User: What surface of the target does the binder cover? The target is a DUF2442 domain-containing protein from a Bacteroidota bacterium, possibly just one domain of it, and the binder is an 87-residue minibinder.

Target sequence: MNKIINISLQEPFKILCYFNNGEQRILDLKQALNPEQKYTKKVFDQKVFNQAKIGSFGEIFWEGIAEMKDLNGNVIPCEYDICPDFAYLNSKPI

Starting binder sequence: GISQFDFLSKDELEIINKLAEEFGITLVQAFKILKRKGRVVDALEEALGIEVDPKSAESWVEAFEELKEKLGDDNPLKYFLPLDEFQ

The predicted pose of the binder on its target:
């Protein structure tokens, strides 16, 4: 399955994904994600959405909006991500 | 479709498949652990006092089994996943 090598953010909450196989696909977050989930809902803040980044595995991610508990019991921030397979399967070709 | 995570190396695919199989988590959850591999390996090595081969699925599984025993926690992978994965 393909990696995301570039993104272009579009309103409302859509991401044009450029895949390494040359395909371009629109991922509509309102249709692909459940906005009632605790961390997912944070992505539907325009300021947060605009900070989308591409990770080294070709995923889309937002820093610091999710949380995890480390081995010492401390709650620490972590990224919220969309894996490339999910993005490909849930997007539409342009 | 059967083609998931084909963008990963052979070693990486073995790791996520083995973690999913041995600990009963999803492939997506195993992938999230893999993408944090530097942090995961460091935390396992510090907690257990062992060396973990980051390219060996067997080494990852053995380390998490040892962590499970040390903590007395049936799901040792949760410490490397977002909290909403388990709530």
């Amino acid at each position: 399955m393909n990696k995301i090598i570039n993104i272009s953010l579009q309103e409302p909450f859509k991401i044009l994904c450029y895949f390494n196989n040359g395909e371009q696909r629109i991922l509509d977050l309102k249709q692909a994600l459940n906005p009632e989930q605790k961390y997912t809902k944070k992505v539907f803040d325009q300021k947060v959405f605009n900070q989308a980044k591409i990770g080294s595995f070709g995923e889309i991610f937002w820093e610091g909006i999710a949380e995890m508990k480390d081995l010492n019991g401390n709650v620490i921030p972590c990224e919220y991500d969309i894996c490339p397979d999910f993005a490909y399967l849930n997007s539409k070709p342009i | 479709g059967i083609s998931q995570f084909d963008f990963l190396s052979k070693d990486e695919l073995e790791i996520i498949n083995k973690l999913a199989e041995e600990f009963g988590i999803t492939l997506v959850q195993a992938f999230k652990i893999l993408k944090r591999k530097g942090r995961v390996v460091d935390a396992l090595e510090e907690a257990l006092g062992i060396e973990v081969d980051p390219k060996s699925a067997e080494s990852w599984v053995e380390a998490f089994e040892e962590l499970k025993e040390k903590l007395g926690d049936d799901n040792p992978l949760k410490y490397f996943l977002p909290l909403d994965e388990f709530q």

Expert: It covers a mixed surface of loops, strands and short helices. Target F57, C83 and P84 form a hydrophobic patch that meets binder F5, F7, L8 and F31. Nearby, the acidic target residues E59, E79 and D81 face the binder's second helix. Target E67, M68 and L71 lie against the binder's later helices and tail.

Every structure and every effect on binding here is computed, not measured. Each variant is compared with the baseline, the best design up to that point.

User: Does F to N at position 80 undermine what the baseline already does well?

Expert: Yes, it is predicted to undermine it badly. Binder F80, in the fourth helix, rests against target L71. With asparagine, no reliable bound arrangement emerges. A small polar amide is probably a poor substitute for a ring beside that leucine.

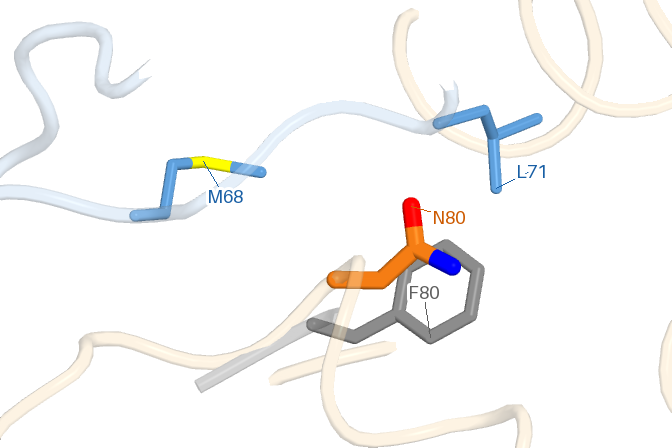
F to N at position 80 near target M68 and L71, with the old side chain gray, the new one orange and target residues blue. These views use one predicted model apiece and draw its polar contacts as dashes; some don't hold up in repeat predictions, and the text doesn't count them.

User: Is F to Y at position 7 neutral for binding?

Expert: Yes, about neutral in the prediction, so the baseline stays. In the binder's opening loop, F7 touches target M1, K3, F57 and P84. Tyrosine keeps K3 and P84 but trades M1 and F57 for N2. Binder F31 picks up target P84 and binder L34 picks up F57, while binder F5 leaves C83. These changes may roughly cancel.

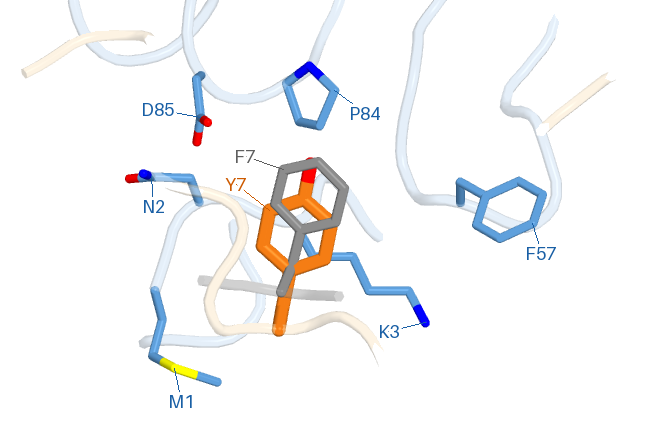
F to Y at position 7, with target M1, N2, K3, F57 and P84.

User: Does the variant with L to Y at position 83 bind less well than the baseline?

Expert: Yes, it is predicted to bind less well. Binder L83, in the tail, makes a backbone-to-backbone hydrogen bond with target E67 and nestles against E67 and M68. Tyrosine keeps the bond but lies against K69 instead, and binder F5 loses target C83. The long ring may not fit where leucine sits.

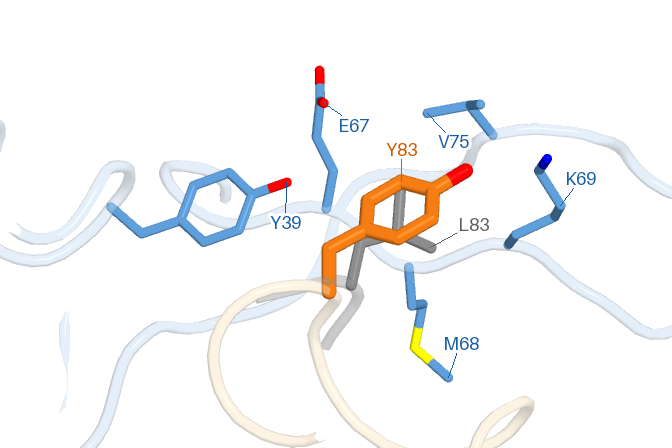
L to Y at position 83, with target E67, M68 and K69.

User: Does E to Q at position 12 weaken the baseline's hold?

Expert: Yes, the modelled hold is weaker. Either residue, in the binder's first helix, only grazes target F57, and binder Y79 even gains a contact with target D70. The edit removes a negative charge, but the contacts don't explain the loss.

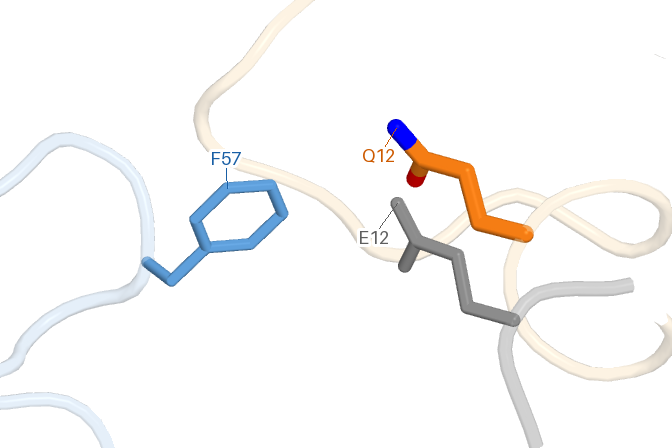
E to Q at position 12, beside target F57.

User: Is Y to E at position 79 a neutral edit?

Expert: No, it is predicted to be highly detrimental. Binder Y79, in the fourth helix, lies against target L71, and with glutamate the complex has no dependable placement. A carboxylate likely suits neither that leucine nor the neighboring acidic D70.

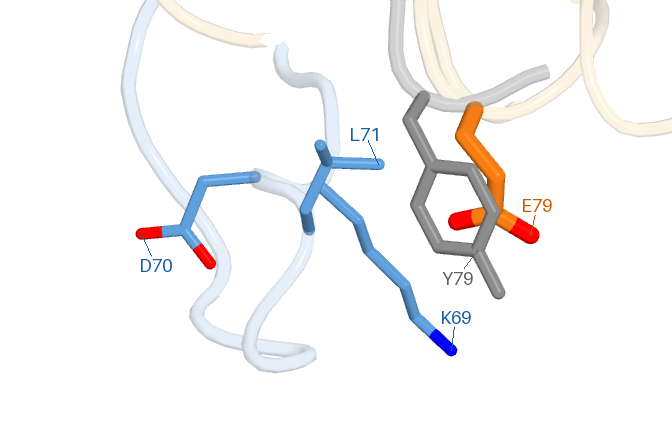
Y to E at position 79, with target K69, D70 and L71.

User: Take I to L at position 2, I to V at position 16, K to R at position 32 and D to E at position 73 together. Does that variant bind less well?

Expert: No, it is predicted to bind better, and it becomes the baseline with all four edits. Binder positions 2, 16 and 73 make no lasting target contact before or after. In the second helix, K32 only brushes target D81, whereas R32 lies against it, forms a salt bridge and hydrogen-bonds to its backbone. That is suggestive, but this variant alone cannot assign the credit.

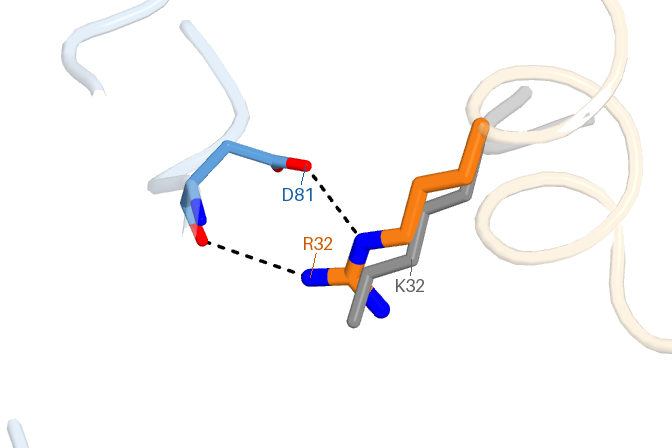
K to R at position 32, beside target D81.

User: Does F to H at position 31 undercut the baseline?

Expert: Yes, severely, according to the prediction. Binder F31, in the second helix, sits against target F57. Histidine still touches F57, but the binder shifts and its F7 loses target P84. A smaller, more polar ring probably seats poorly on this hydrophobic patch.

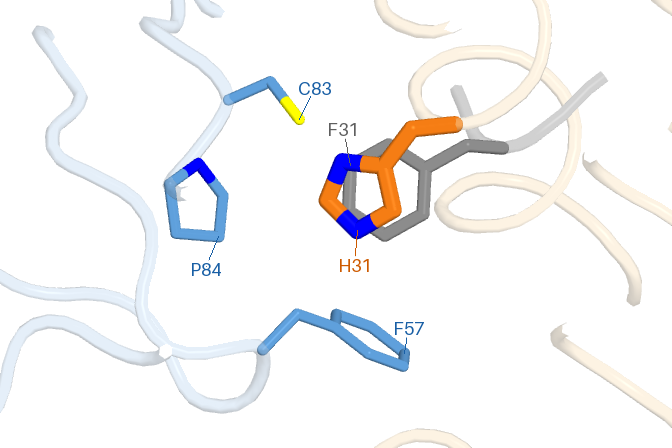
F to H at position 31, with target F57, C83 and P84.

User: Is F to L at position 80 neutral?

Expert: No, predicted binding falls steeply. Leucine keeps the contact with target L71. Binder A43 also reaches that residue, binder F7 gains target K3 and binder Y79 gains K69, so the contacts don't account for the fall. Since asparagine also fares badly, I infer that this position needs the ring's size or shape, beyond hydrophobicity alone.

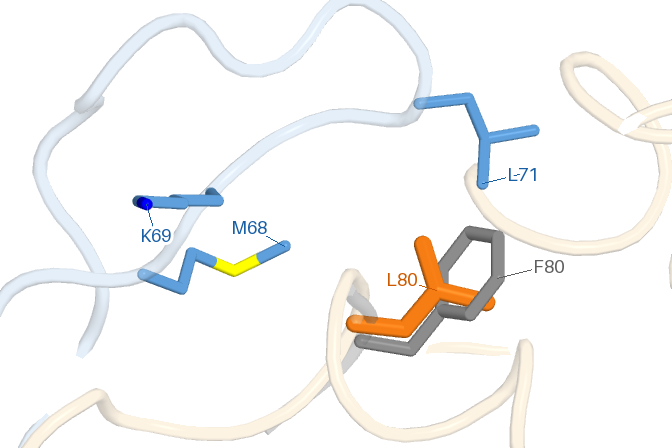
F to L at position 80, with target M68, K69 and L71.

User: With R to K at position 32, does the binder hold the target less well?

Expert: Yes, less well in the prediction. Lysine barely reaches target D81, giving up the salt bridge, the backbone hydrogen bond and the close packing. This reversal isolates arginine as a contributor to the earlier combined gain. Its broad guanidinium group can probably engage the side chain and backbone together.

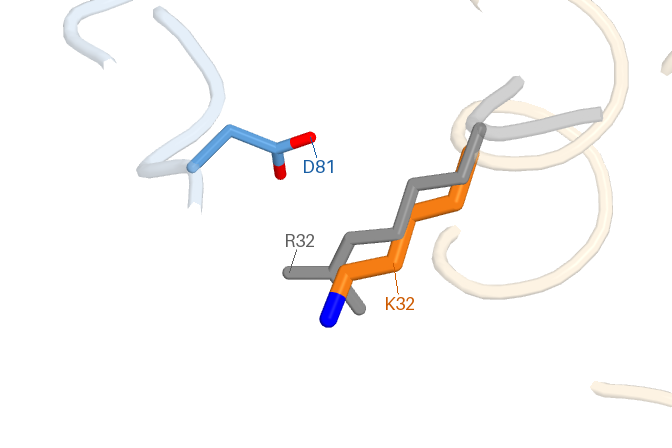
R to K at position 32, beside target D81.

User: Does E to I at position 12 undermine the baseline?

Expert: Yes, it is expected to weaken binding. Isoleucine presses against target F57, which glutamate only skims, but the binder moves and its F7 loses both F57 and P84. Glutamine and isoleucine each remove the charge, so that charge may matter, although no salt bridge to the target shows why.

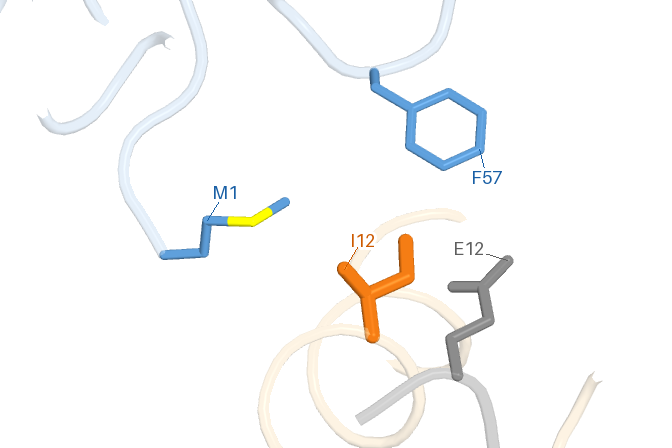
E to I at position 12, with target M1 and F57.

User: Is Q to N at position 4 neutral for binding?

Expert: No, it is predicted to be beneficial, and N4 joins the baseline. In the opening loop, glutamine grazes target D85, while the shorter asparagine has no persistent contact. The gains lie elsewhere: binder F7 meets target D85, binder F31 meets C83 and binder L34 meets F57. The edit may let these neighbors settle more closely.

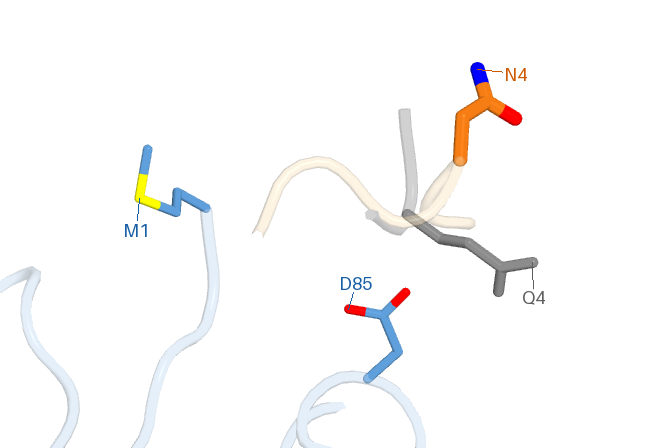
Q to N at position 4, with target M1 and D85.

User: Does the variant with D to S at position 6 bind less well?

Expert: No, it binds better in the prediction, so S6 is carried forward. Aspartate at this loop position brushes target M1, and serine lightly touches M1, N2 and D85. At the binder's other end, D84 gains a salt bridge with target K38, E85 a backbone hydrogen bond to Q37, and F86 a contact with Y39. Removing a negative charge near target D85 may ease repulsion, though the link to the tail is unclear.

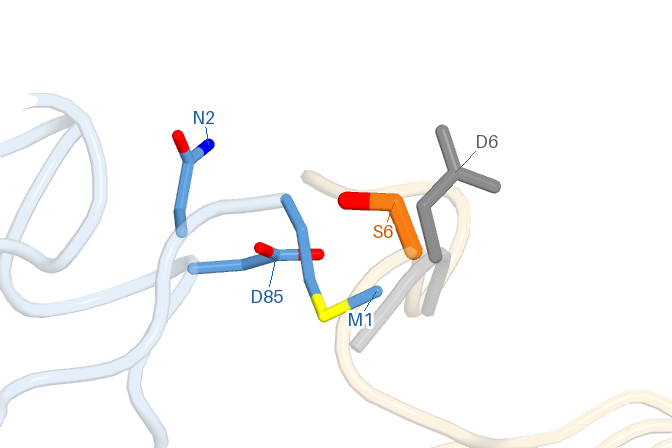
D to S at position 6, with target M1, N2 and D85.

User: On this baseline, does R to K at position 32 undermine the interface?

Expert: Yes, and the predicted loss is large. Lysine keeps a salt bridge to target D81 here, but lacks arginine's packing and backbone hydrogen bond. Binder F7 gains target M1, while the tail loses its links to target Q37, K38 and Y39. Positive charge alone appears insufficient.

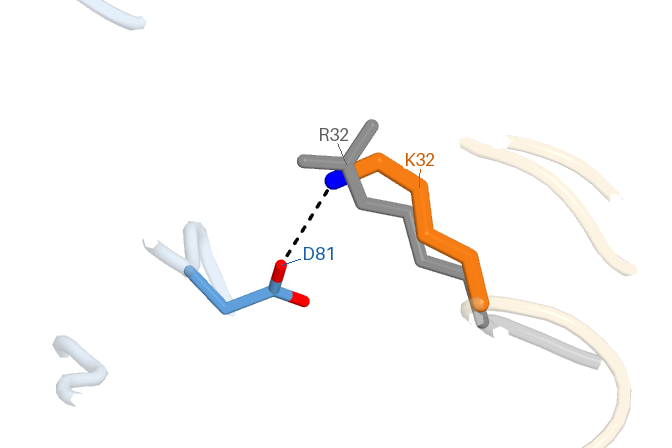
R to K at position 32, beside target D81.

User: Is R to M at position 32 neutral?

Expert: No, it is very detrimental to computed binding. Methionine is long but uncharged, and hardly touches target D81. Arginine's bonds disappear, along with the same tail contacts. Together with the lysine variants, this suggests the site needs both charge and arginine's hydrogen-bonding geometry.

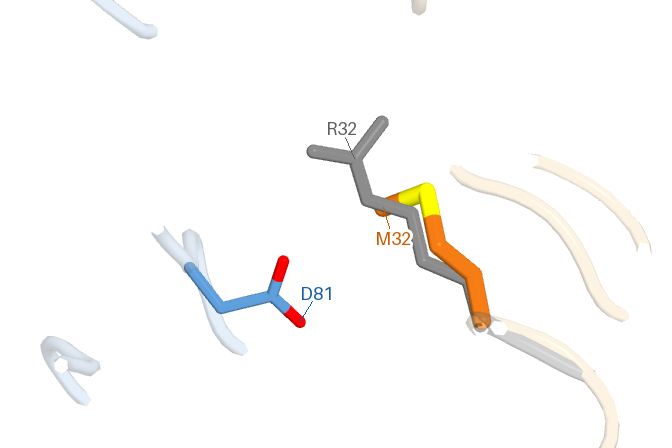
R to M at position 32, beside target D81.

User: Does the variant with L to K at position 71 of the binder bind less well?

Expert: Yes, far less well, as modelled. Binder L71, in the third helix, just grazes the target's own L71. Lysine adds a hydrogen bond to that residue's backbone, but binder Y79 loses target D70, and the tail loses K38 and Y39. A charge here may disturb the surrounding hydrophobic packing more than the new bond can repay.

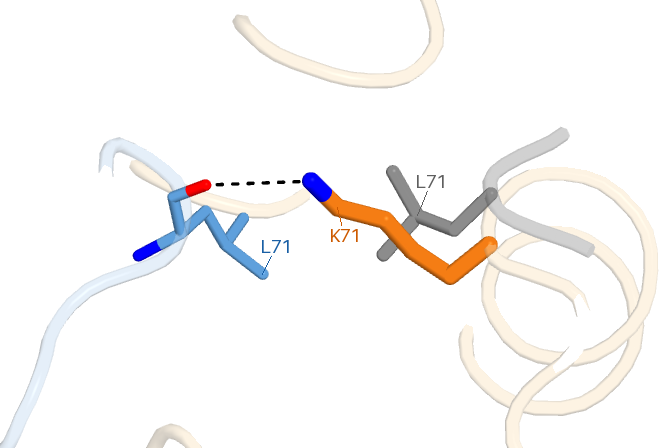
L to K at binder position 71, beside target L71.

User: Does L to I at position 83 undermine what the baseline does well?

Expert: Yes, the prediction shows a major setback. Isoleucine keeps the backbone bond with target E67 and the packing on E67 and M68, and adds V75. However, binder E85 loses target Q37, and binder F86 loses Y39 and Y80. Branching closer to the backbone may redirect the rest of the tail.

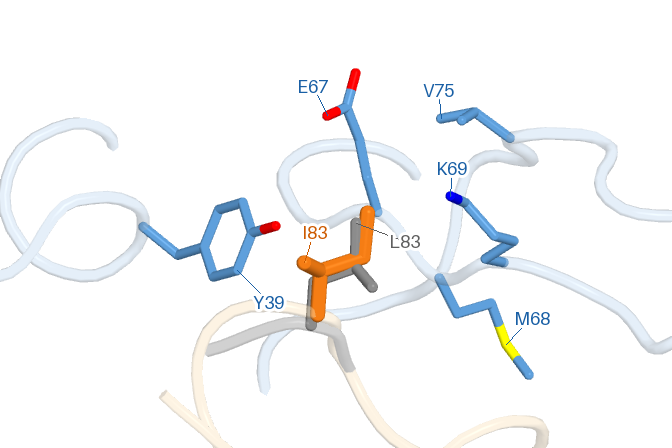
L to I at position 83, with target Y39, E67, M68 and V75.

User: Is L to A at position 83 a neutral edit?

Expert: No, it is expected to do considerable harm. Alanine only skims target Y39 and E67, losing leucine's packing and backbone bond. Binder S3 loses its hydrogen bond to target D85, and the tail lets go of Q37 and K38. A methyl group is probably too small to hold this segment in place.

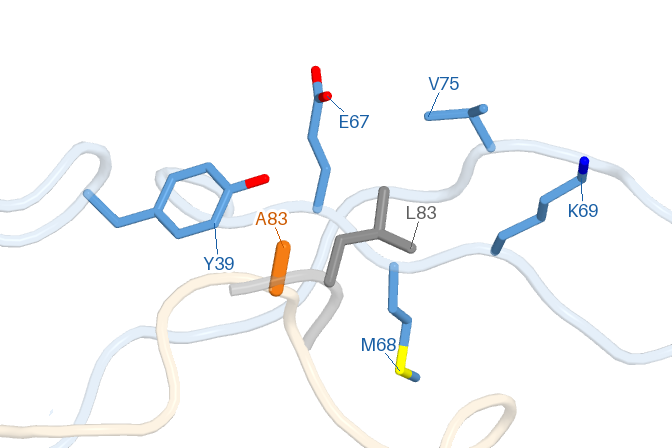
L to A at position 83, with target Y39, E67 and M68.

User: Does the variant with L to H at position 83 bind less well than the baseline?

Expert: Yes, predicted binding is much weaker. Histidine retains the backbone bond with target E67 but none of leucine's packing. Binder E85 loses target Q37, binder F86 loses D81, and binder Q87 loses target F86. Considering tyrosine, isoleucine and alanine too, the site seems to select for leucine's particular shape.

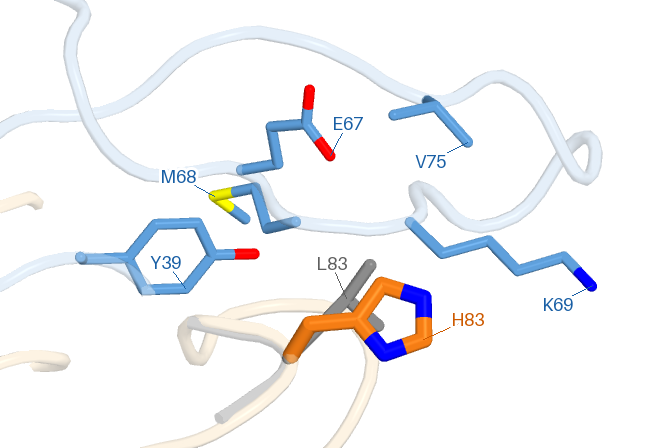
L to H at position 83, with target E67, M68 and K69.

User: Which design is best overall?

Expert: The one carrying I to L at position 2, Q to N at position 4, D to S at position 6, I to V at position 16, K to R at position 32 and D to E at position 73. It is predicted to bind far better than the starting design, with a confidently modelled interface.

Final binder sequence: GLSNFSFLSKDELEIVNKLAEEFGITLVQAFRILKRKGRVVDALEEALGIEVDPKSAESWVEAFEELKEKLGEDNPLKYFLPLDEFQ

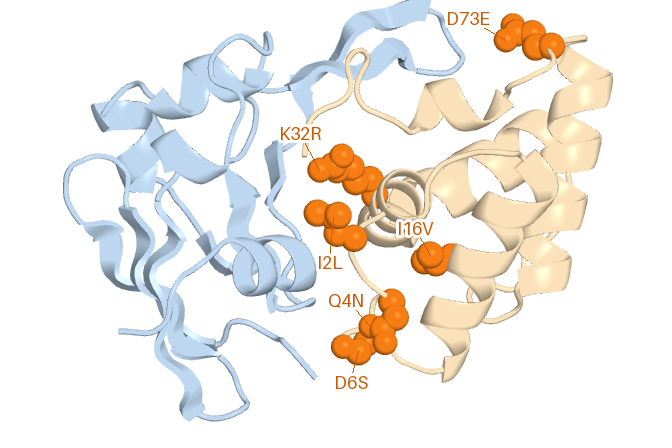
The whole final complex, with the target pale blue, the binder pale orange and side chains that differ from the start as orange spheres.

User: What does this target want from a binder?

Expert: The predictions favor hydrophobic cover over target F57, C83 and P84, with phenylalanine at binder position 31 and either phenylalanine or tyrosine at 7. Against target D81 they favor arginine at 32. Binder K35 and R36 add salt bridges along the same acidic stretch, though neither is varied here.

Around target L71, they favor aromatic Y79 and F80 and leucine at binder position 71. Leucine at 83 fits against target E67 and M68, and appears to position the tail for Q37, K38 and Y39. At the binder's other end, they favor the short, uncharged N4 and S6, with glutamate retained at 12.

They argue against polar or charged replacements in the hydrophobic patches, and against trusting near matches such as lysine at 32, leucine at 80 or isoleucine at 83. An added local contact can still accompany weaker predicted binding when contacts elsewhere are lost.